Interviewer: The target is cell division protein ZapA from Gammaproteobacteria: MFESLKSLWKKETRPPEDYDEQSRVLAGEIARLEDELQGNPGNGEIQKALMLTYNRALSVYAKSQTHRQEIDSLFVRIDELRNVIRRNI

The starting nanobody, numbered sequentially, is: QVQLQESGGGLVQAGGSLRLSCTTSGLTSSISRLSWFRQAPGEEREFVGAIDLSSGSTDYADSVKGRFTISRDNAKNTFYLQMNSLKTEDTAVYYCAARNKSNTRLLGGARYWGQGTQVTVSS

This is the structural model for those sequences.
Amino acid sequence: MFESLKSLWKKETRPPEDYDEQSRVLAGEIARLEDELQGNPGNGEIQKALMLTYNRALSVYAKSQTHRQEIDSLFVRIDELRNVIRRNI
Amino acid sequence: QVQLQESGGGLVQAGGSLRLSCTTSGLTSSISRLSWFRQAPGEEREFVGAIDLSSGSTDYADSVKGRFTISRDNAKNTFYLQMNSLKTEDTAVYYCAARNKSNTRLLGGARYWGQGTQVTVSS
Repeated sequence: MFESLKSLWKKETRPPEDYDEQSRVLAGEIARLEDELQGNPGNGEIQKALMLTYNRALSVYAKSQTHRQEIDSLFVRIDELRNVIRRNI
Repeated sequence: QVQLQESGGGLVQAGGSLRLSCTTSGLTSSISRLSWFRQAPGEEREFVGAIDLSSGSTDYADSVKGRFTISRDNAKNTFYLQMNSLKTEDTAVYYCAARNKSNTRLLGGARYWGQGTQVTVSS
């Protein structure tokens, strides 16, 4: 079991720059969507796109050396966005 | 102490160009992004474009992409919005804004705004 797990770890250590680069791209998308929401907070299409992007960012940031520490702030913003969405219903 | 001052607004004919400036002071290391917004009378404030201070990457709203360009002069603490091929629907008060790193709260975050500069595009 232990040797099989080590083999799986090596097989799953694909280029680490993929997660750091993916996180950088997602952070940019988040920043743009947050700016668009700032200008139009009631827009449901922006709200949906931002929620989807936050959820993608949670999984990718968790695997990132450069963005792992940003996960707590991401949860805060997701919670705030849920409140914005609930008020529209 | 973050202060933003817009300038360069005015009257311009459709198809023309105008460059807006935003002079910044007191930017802290927590400021990660400088943005332009605009607001026409009776409308909500609309995102125009932004520059990320660490990477230099720029983003634009679809309505201005290819026509507007953001640039920066760090020596002058100024960032610019170059507006080309102007249309009457670009008429608005233009604001510059600064925001903190991505850990800023969603809508009530620490954002700083200039007072705005009027751009009027005549046909």

Designer: These structures and binding effects, however plausible, are computed rather than measured.

Interviewer: Is the R99I/N103F variant predicted to bind worse than the starting baseline?

Designer: Yes, far worse. In the binder's CDR3, R99 forms salt bridges with target E34 and D35, while N103 only grazes the target. Isoleucine cannot pair with those acids, and no reliable pose emerges, though either swap could be responsible.

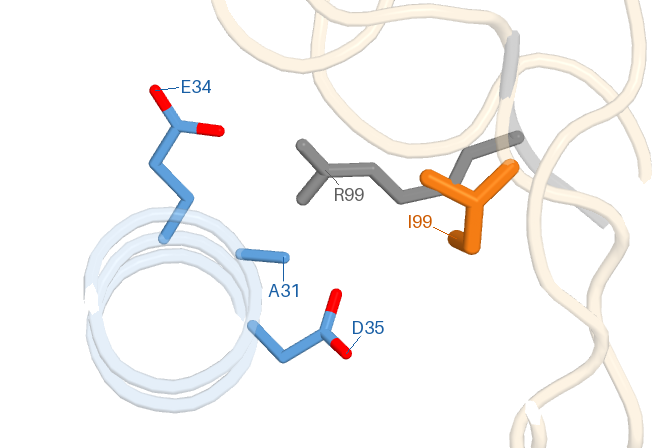
R99I overlaid on the baseline pose near target A31, E34 and D35, with the old side chain gray, the new orange and target residues blue. Dashes in these pictures mark polar contacts in a single prediction; the text counts only contacts that most of the models share.

Interviewer: Would you expect R99E/L106W to help the binder engage the target?

Designer: No, it should hinder engagement severely. Glutamate puts negative charge beside the target's acids, and tryptophan may crowd the spot where CDR3's L106 nestles against target E34, L37, E80 and L81. The pose becomes uncertain.

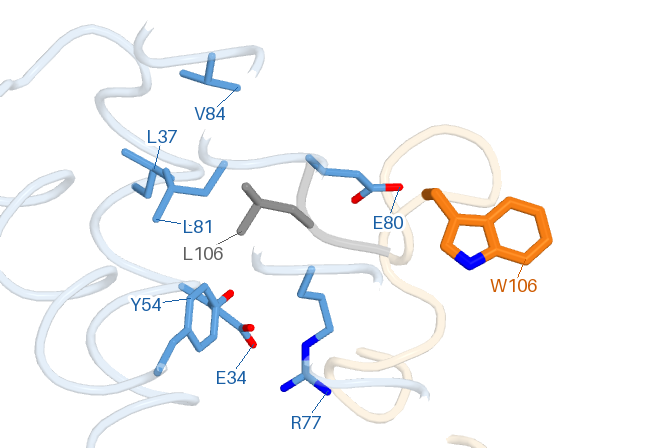
L106W overlaid on the baseline pose, with target E34, L37, E80 and L81.

Interviewer: Characterise the predicted outcome of R99N.

Designer: Greatly impaired binding, with no dependable pose. Asparagine is polar but short and neutral, which suggests that target E34 and D35 need a positive charge within reach.

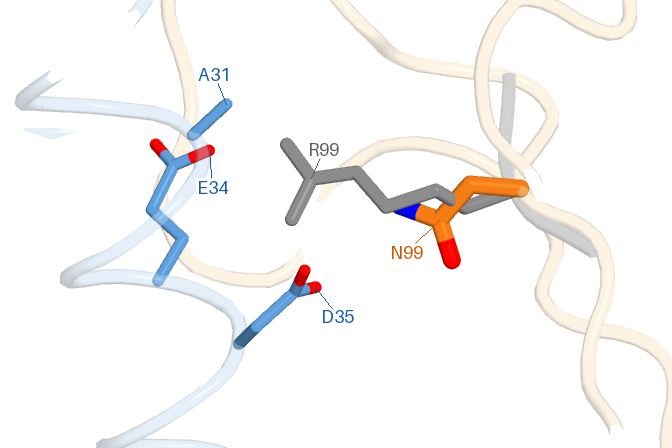
R99N overlaid on the baseline pose, with target A31, E34 and D35.

Interviewer: Is S35D/A50G modelled as worse at binding the target?

Designer: Yes, much worse. The binder's CDR1 serine hydrogen-bonds to target D35, which CDR2's A50 just brushes. The variant has no convincing placement. An acid facing an acid probably repels, but glycine may also loosen CDR2.

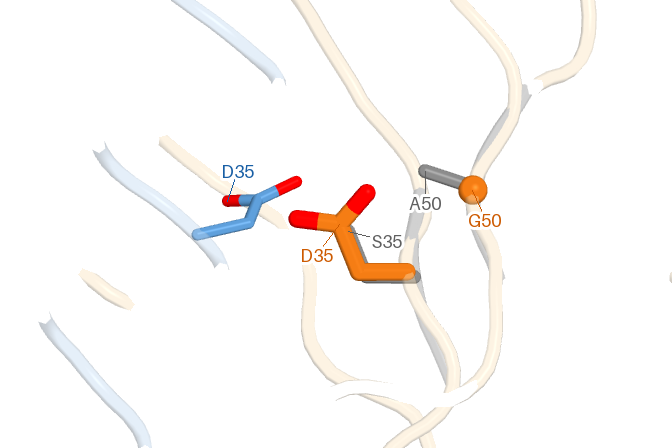
S35D/A50G overlaid on the baseline pose, with target D35.

Interviewer: Is D59E predicted to bind worse than the baseline?

Designer: Yes, worse. CDR2's D59 rests against target R32, whereas glutamate only skims G28, E29 and R32 there. The charge is the same, so the longer side chain presumably fits less well.

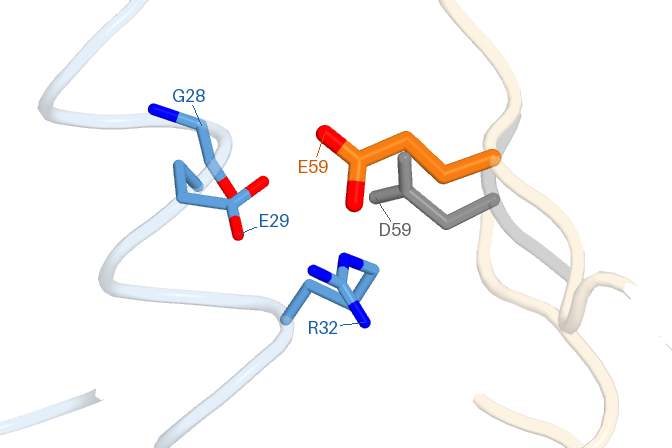
D59E with target G28, E29 and R32.

Interviewer: Would you expect R33Q to help?

Designer: No, it should hinder engagement badly. CDR1's R33 lies against target A31 and D35, forming a salt bridge with the latter. Glutamine lacks the charge, which may be why the pose becomes unreliable.

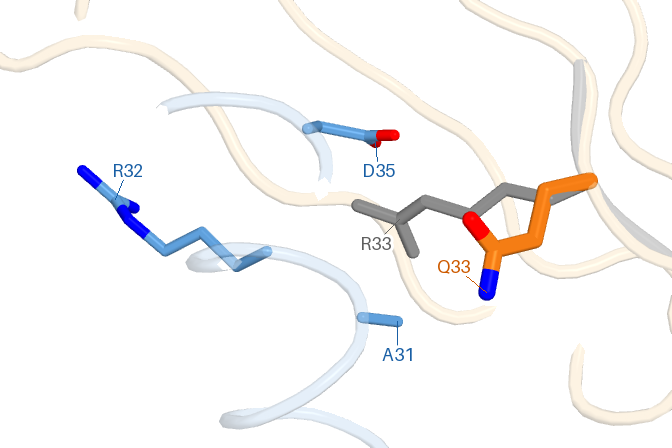
R33Q overlaid on the baseline pose, with target A31, R32 and D35.

Interviewer: Characterise the computed outcome of R99H.

Designer: Strongly impaired binding, without a trustworthy pose. Histidine is shorter than arginine and mostly neutral, so it probably cannot sustain the salt bridges to target E34 and D35.

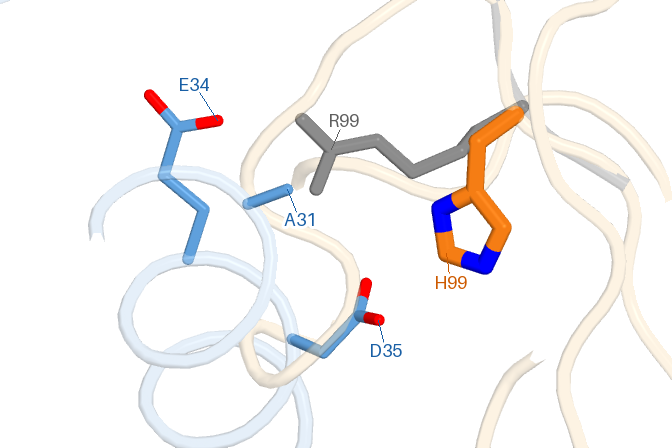
R99H overlaid on the baseline pose, with target A31, E34 and D35.

Interviewer: Is R99K/L107F predicted to be worse at binding the target?

Designer: No, it is better, and becomes the baseline. Lysine keeps the salt bridge to target E34, though it loses D35 and sits near the like-charged R77. In CDR3, L107 made only glancing contact, but F107 packs against target L37, Q38, P41 and V84. Framework E44 and R45 also gain contact with target N40 and G39, respectively. The larger ring plausibly fills a partly hydrophobic patch, but neither swap is isolated.

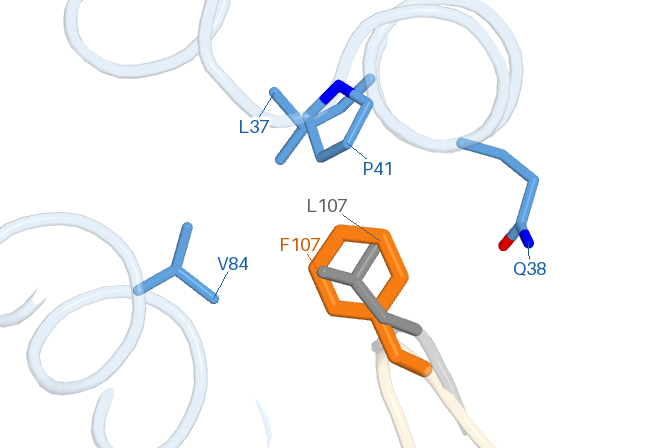
L107F with target L37, Q38, P41 and V84.

Interviewer: Is A50T/R105M expected to bind worse than this baseline?

Designer: Yes, far worse, and its placement is uncertain. Methionine gives up the salt bridge between CDR3's R105 and target E80, while threonine adds bulk near target D35. Either could matter.

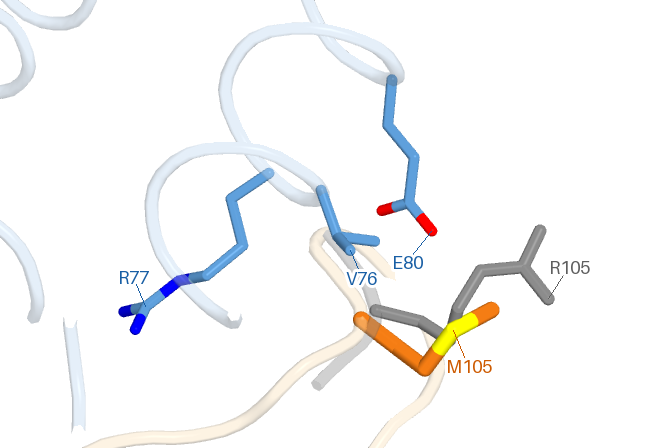
R105M with target V76, R77 and E80.

Interviewer: Would you expect F107R to help?

Designer: No, it should be a major hindrance, leaving no credible pose. A charged side chain replaces the ring lying against target L37, P41 and V84, a surface that seems to prefer a hydrophobic partner.

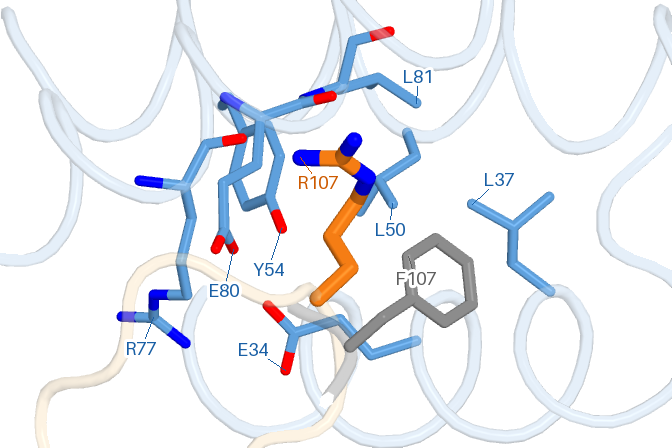
F107R overlaid on the baseline pose, with target residues including E34, L37, E80 and L81.

Interviewer: Characterise the predicted outcome of N103S/R111Y.

Designer: Improved binding, so both swaps carry forward. In CDR3, R111 had a salt bridge to target D35 and leaned on Q38. Tyrosine hydrogen-bonds to that aspartate and packs against both residues. Binder position 103 has no stable contact before or after, so tyrosine is the likelier contributor, though that is an inference.

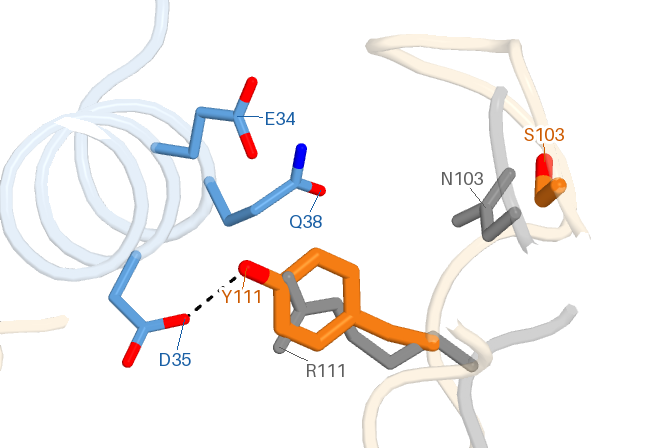
R111Y/N103S, with target E34, D35 and Q38.

Interviewer: Is R33Q/S35N modelled as worse at binding the target?

Designer: Yes, much worse. Both new amides hydrogen-bond to target D35, but R33's salt bridge and packing disappear. So do the binder's K99 salt bridge to target E34 and its R45 backbone hydrogen bond to target G39. Neutral hydrogen bonds appear to be a poor substitute for the arginine.

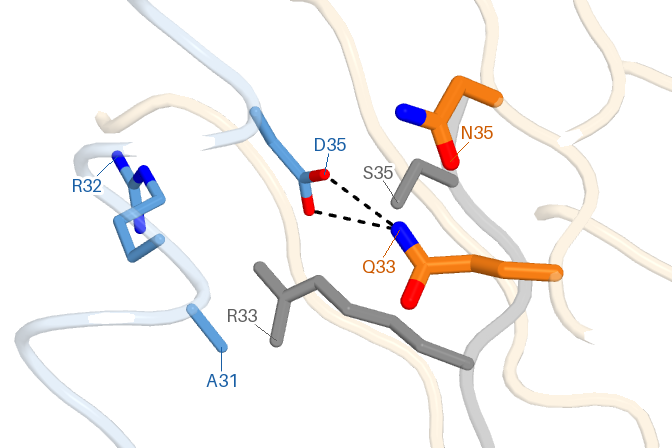
R33Q/S35N with target A31, R32 and D35.

Interviewer: Is R33W predicted to bind worse than the baseline?

Designer: Yes, far worse, with no settled pose. Tryptophan offers a broad surface for packing but no charge for target D35, so bulk apparently cannot replace the salt bridge.

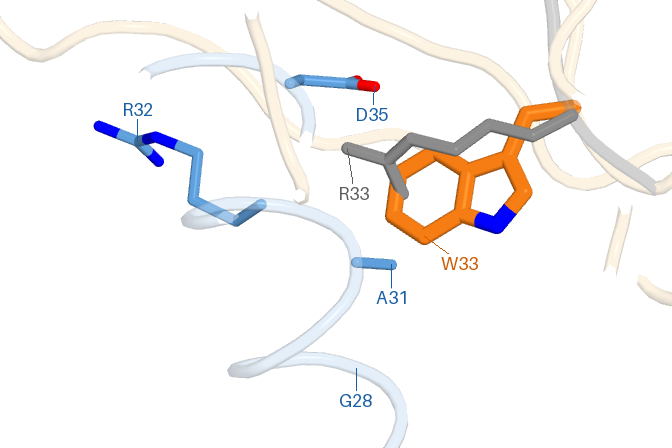
R33W overlaid on the baseline pose, with target G28, A31, R32 and D35.

Interviewer: Would you expect T104R/Y111R to help?

Designer: No, it should hinder engagement greatly. CDR3's T104 sits against target S73, whereas arginine merely grazes S73, V76 and the positive R77. Binder R111 regains its salt bridge to target D35 but lacks tyrosine's packing, and framework R45 loses its hold on target G39. The lost packing may outweigh the recovered charge pair.

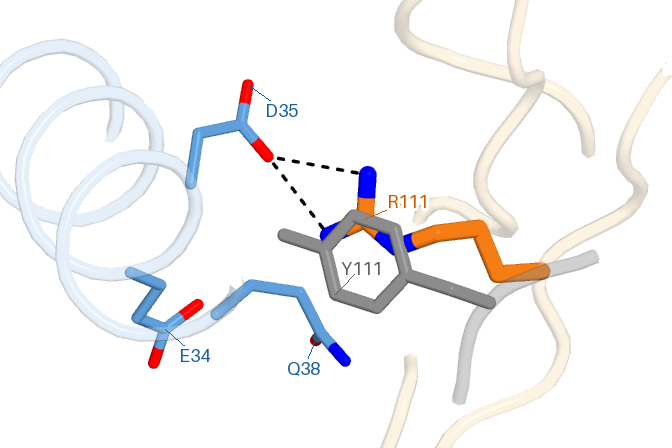
Y111R with target E34, D35 and Q38.

Interviewer: Characterise the computed outcome of S102H.

Designer: Improved binding, making this the baseline. Neither serine nor histidine keeps a steady contact with the target from this CDR3 position, so the contacts don't explain the gain.

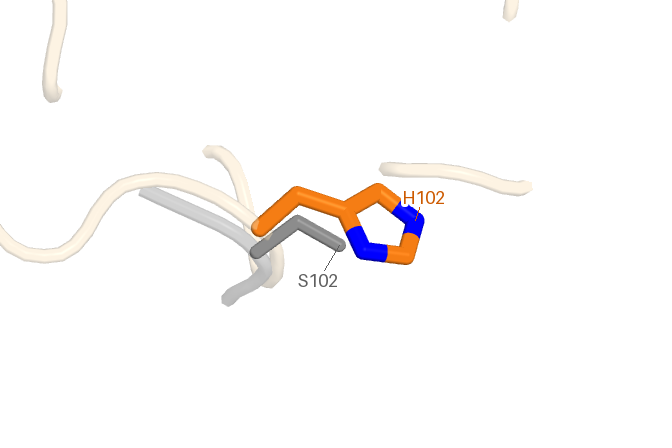
S102H, with no target residue close enough to draw.

Interviewer: Is S35R/D59F predicted to be worse at binding the target?

Designer: Yes, far worse. The new arginine forms a salt bridge with target D35, but binder R33 stops packing there, and the K99 and R45 bonds to target E34 and G39 are lost. F59 still touches target R32 but lacks the salt bridge D59 makes in this baseline. Crowding and lost charge pairing may both contribute.

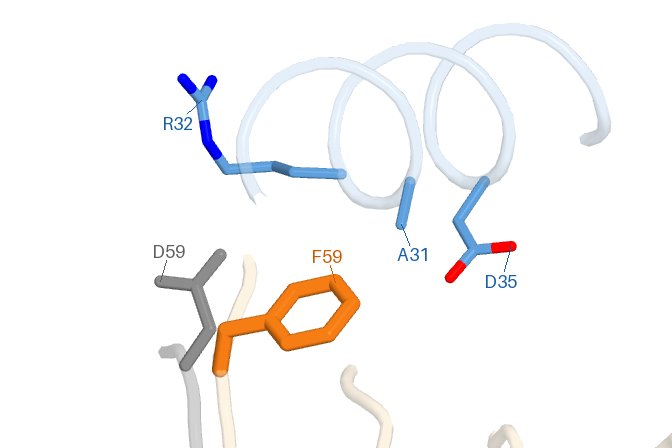
D59F with target A31, R32 and D35.

Interviewer: Is R33K/L106V expected to bind worse than the baseline?

Designer: Yes, much worse. Lysine keeps the salt bridge to target D35 but loses A31. Valine preserves the backbone hydrogen bonds to target Q38 and E80, yet no longer packs against L37, L50, R77 or L81. The binder's K99 and R45 bonds vanish too. Both side chains may be too short, but their effects can't be separated.

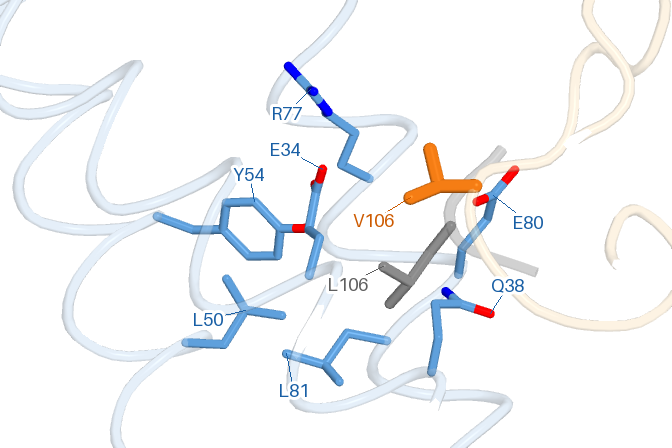
L106V with target residues including E34, L50, R77, E80 and L81.

Interviewer: Would you expect K99G to help?

Designer: No, it should hinder engagement severely, and no reliable pose remains. Glycine removes the like charge near target R77 but also the salt bridge to E34, which seems to matter more.

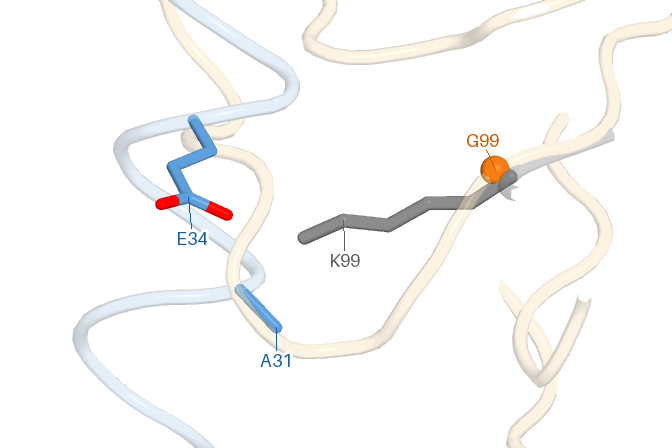
K99G overlaid on the baseline pose, with target A31 and E34.

Interviewer: Which design comes out best overall?

Designer: The one carrying R99K/S102H/N103S/L107F/R111Y, predicted to bind far better than the start, with a confidently modelled interface: QVQLQESGGGLVQAGGSLRLSCTTSGLTSSISRLSWFRQAPGEEREFVGAIDLSSGSTDYADSVKGRFTISRDNAKNTFYLQMNSLKTEDTAVYYCAAKNKHSTRLFGGAYYWGQGTQVTVSS

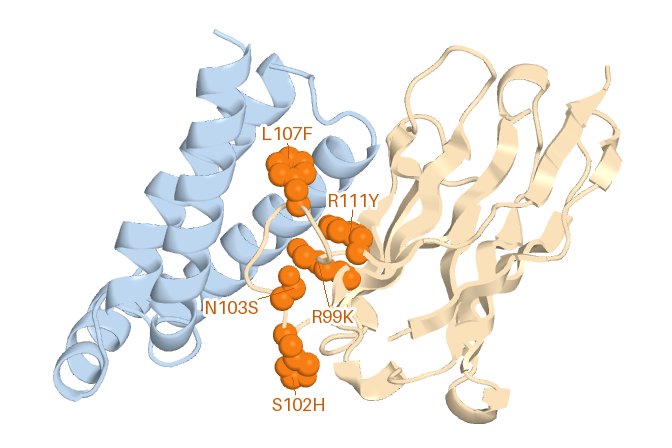
The final complex, with the target pale blue, the binder pale orange and changed side chains as orange spheres.

Interviewer: What does this target want from a binder?

Designer: The predictions favor long, positive side chains facing its acidic E34 and D35: arginine at binder position 33, and lysine or arginine at 99. Around target D35, they also favor a small serine at binder 35 and tyrosine at 111, while a short aspartate at 59 suits target R32.

Hydrophobic packing appears to carry the other side, with binder L106 against target L37, L50 and L81, and F107 against L37 and V84. Alongside, binder T104 and R105 meet target S73 and E80, and framework F37, F47 and R45 add support. Histidine at binder 102 is favored for unclear reasons.

The predictions argue against removing the positive charge at binder 33 or 99, charging 107 or lengthening 59. Resizing 106 or replacing the serine at 35 also looks risky, though those swaps only appear paired with others.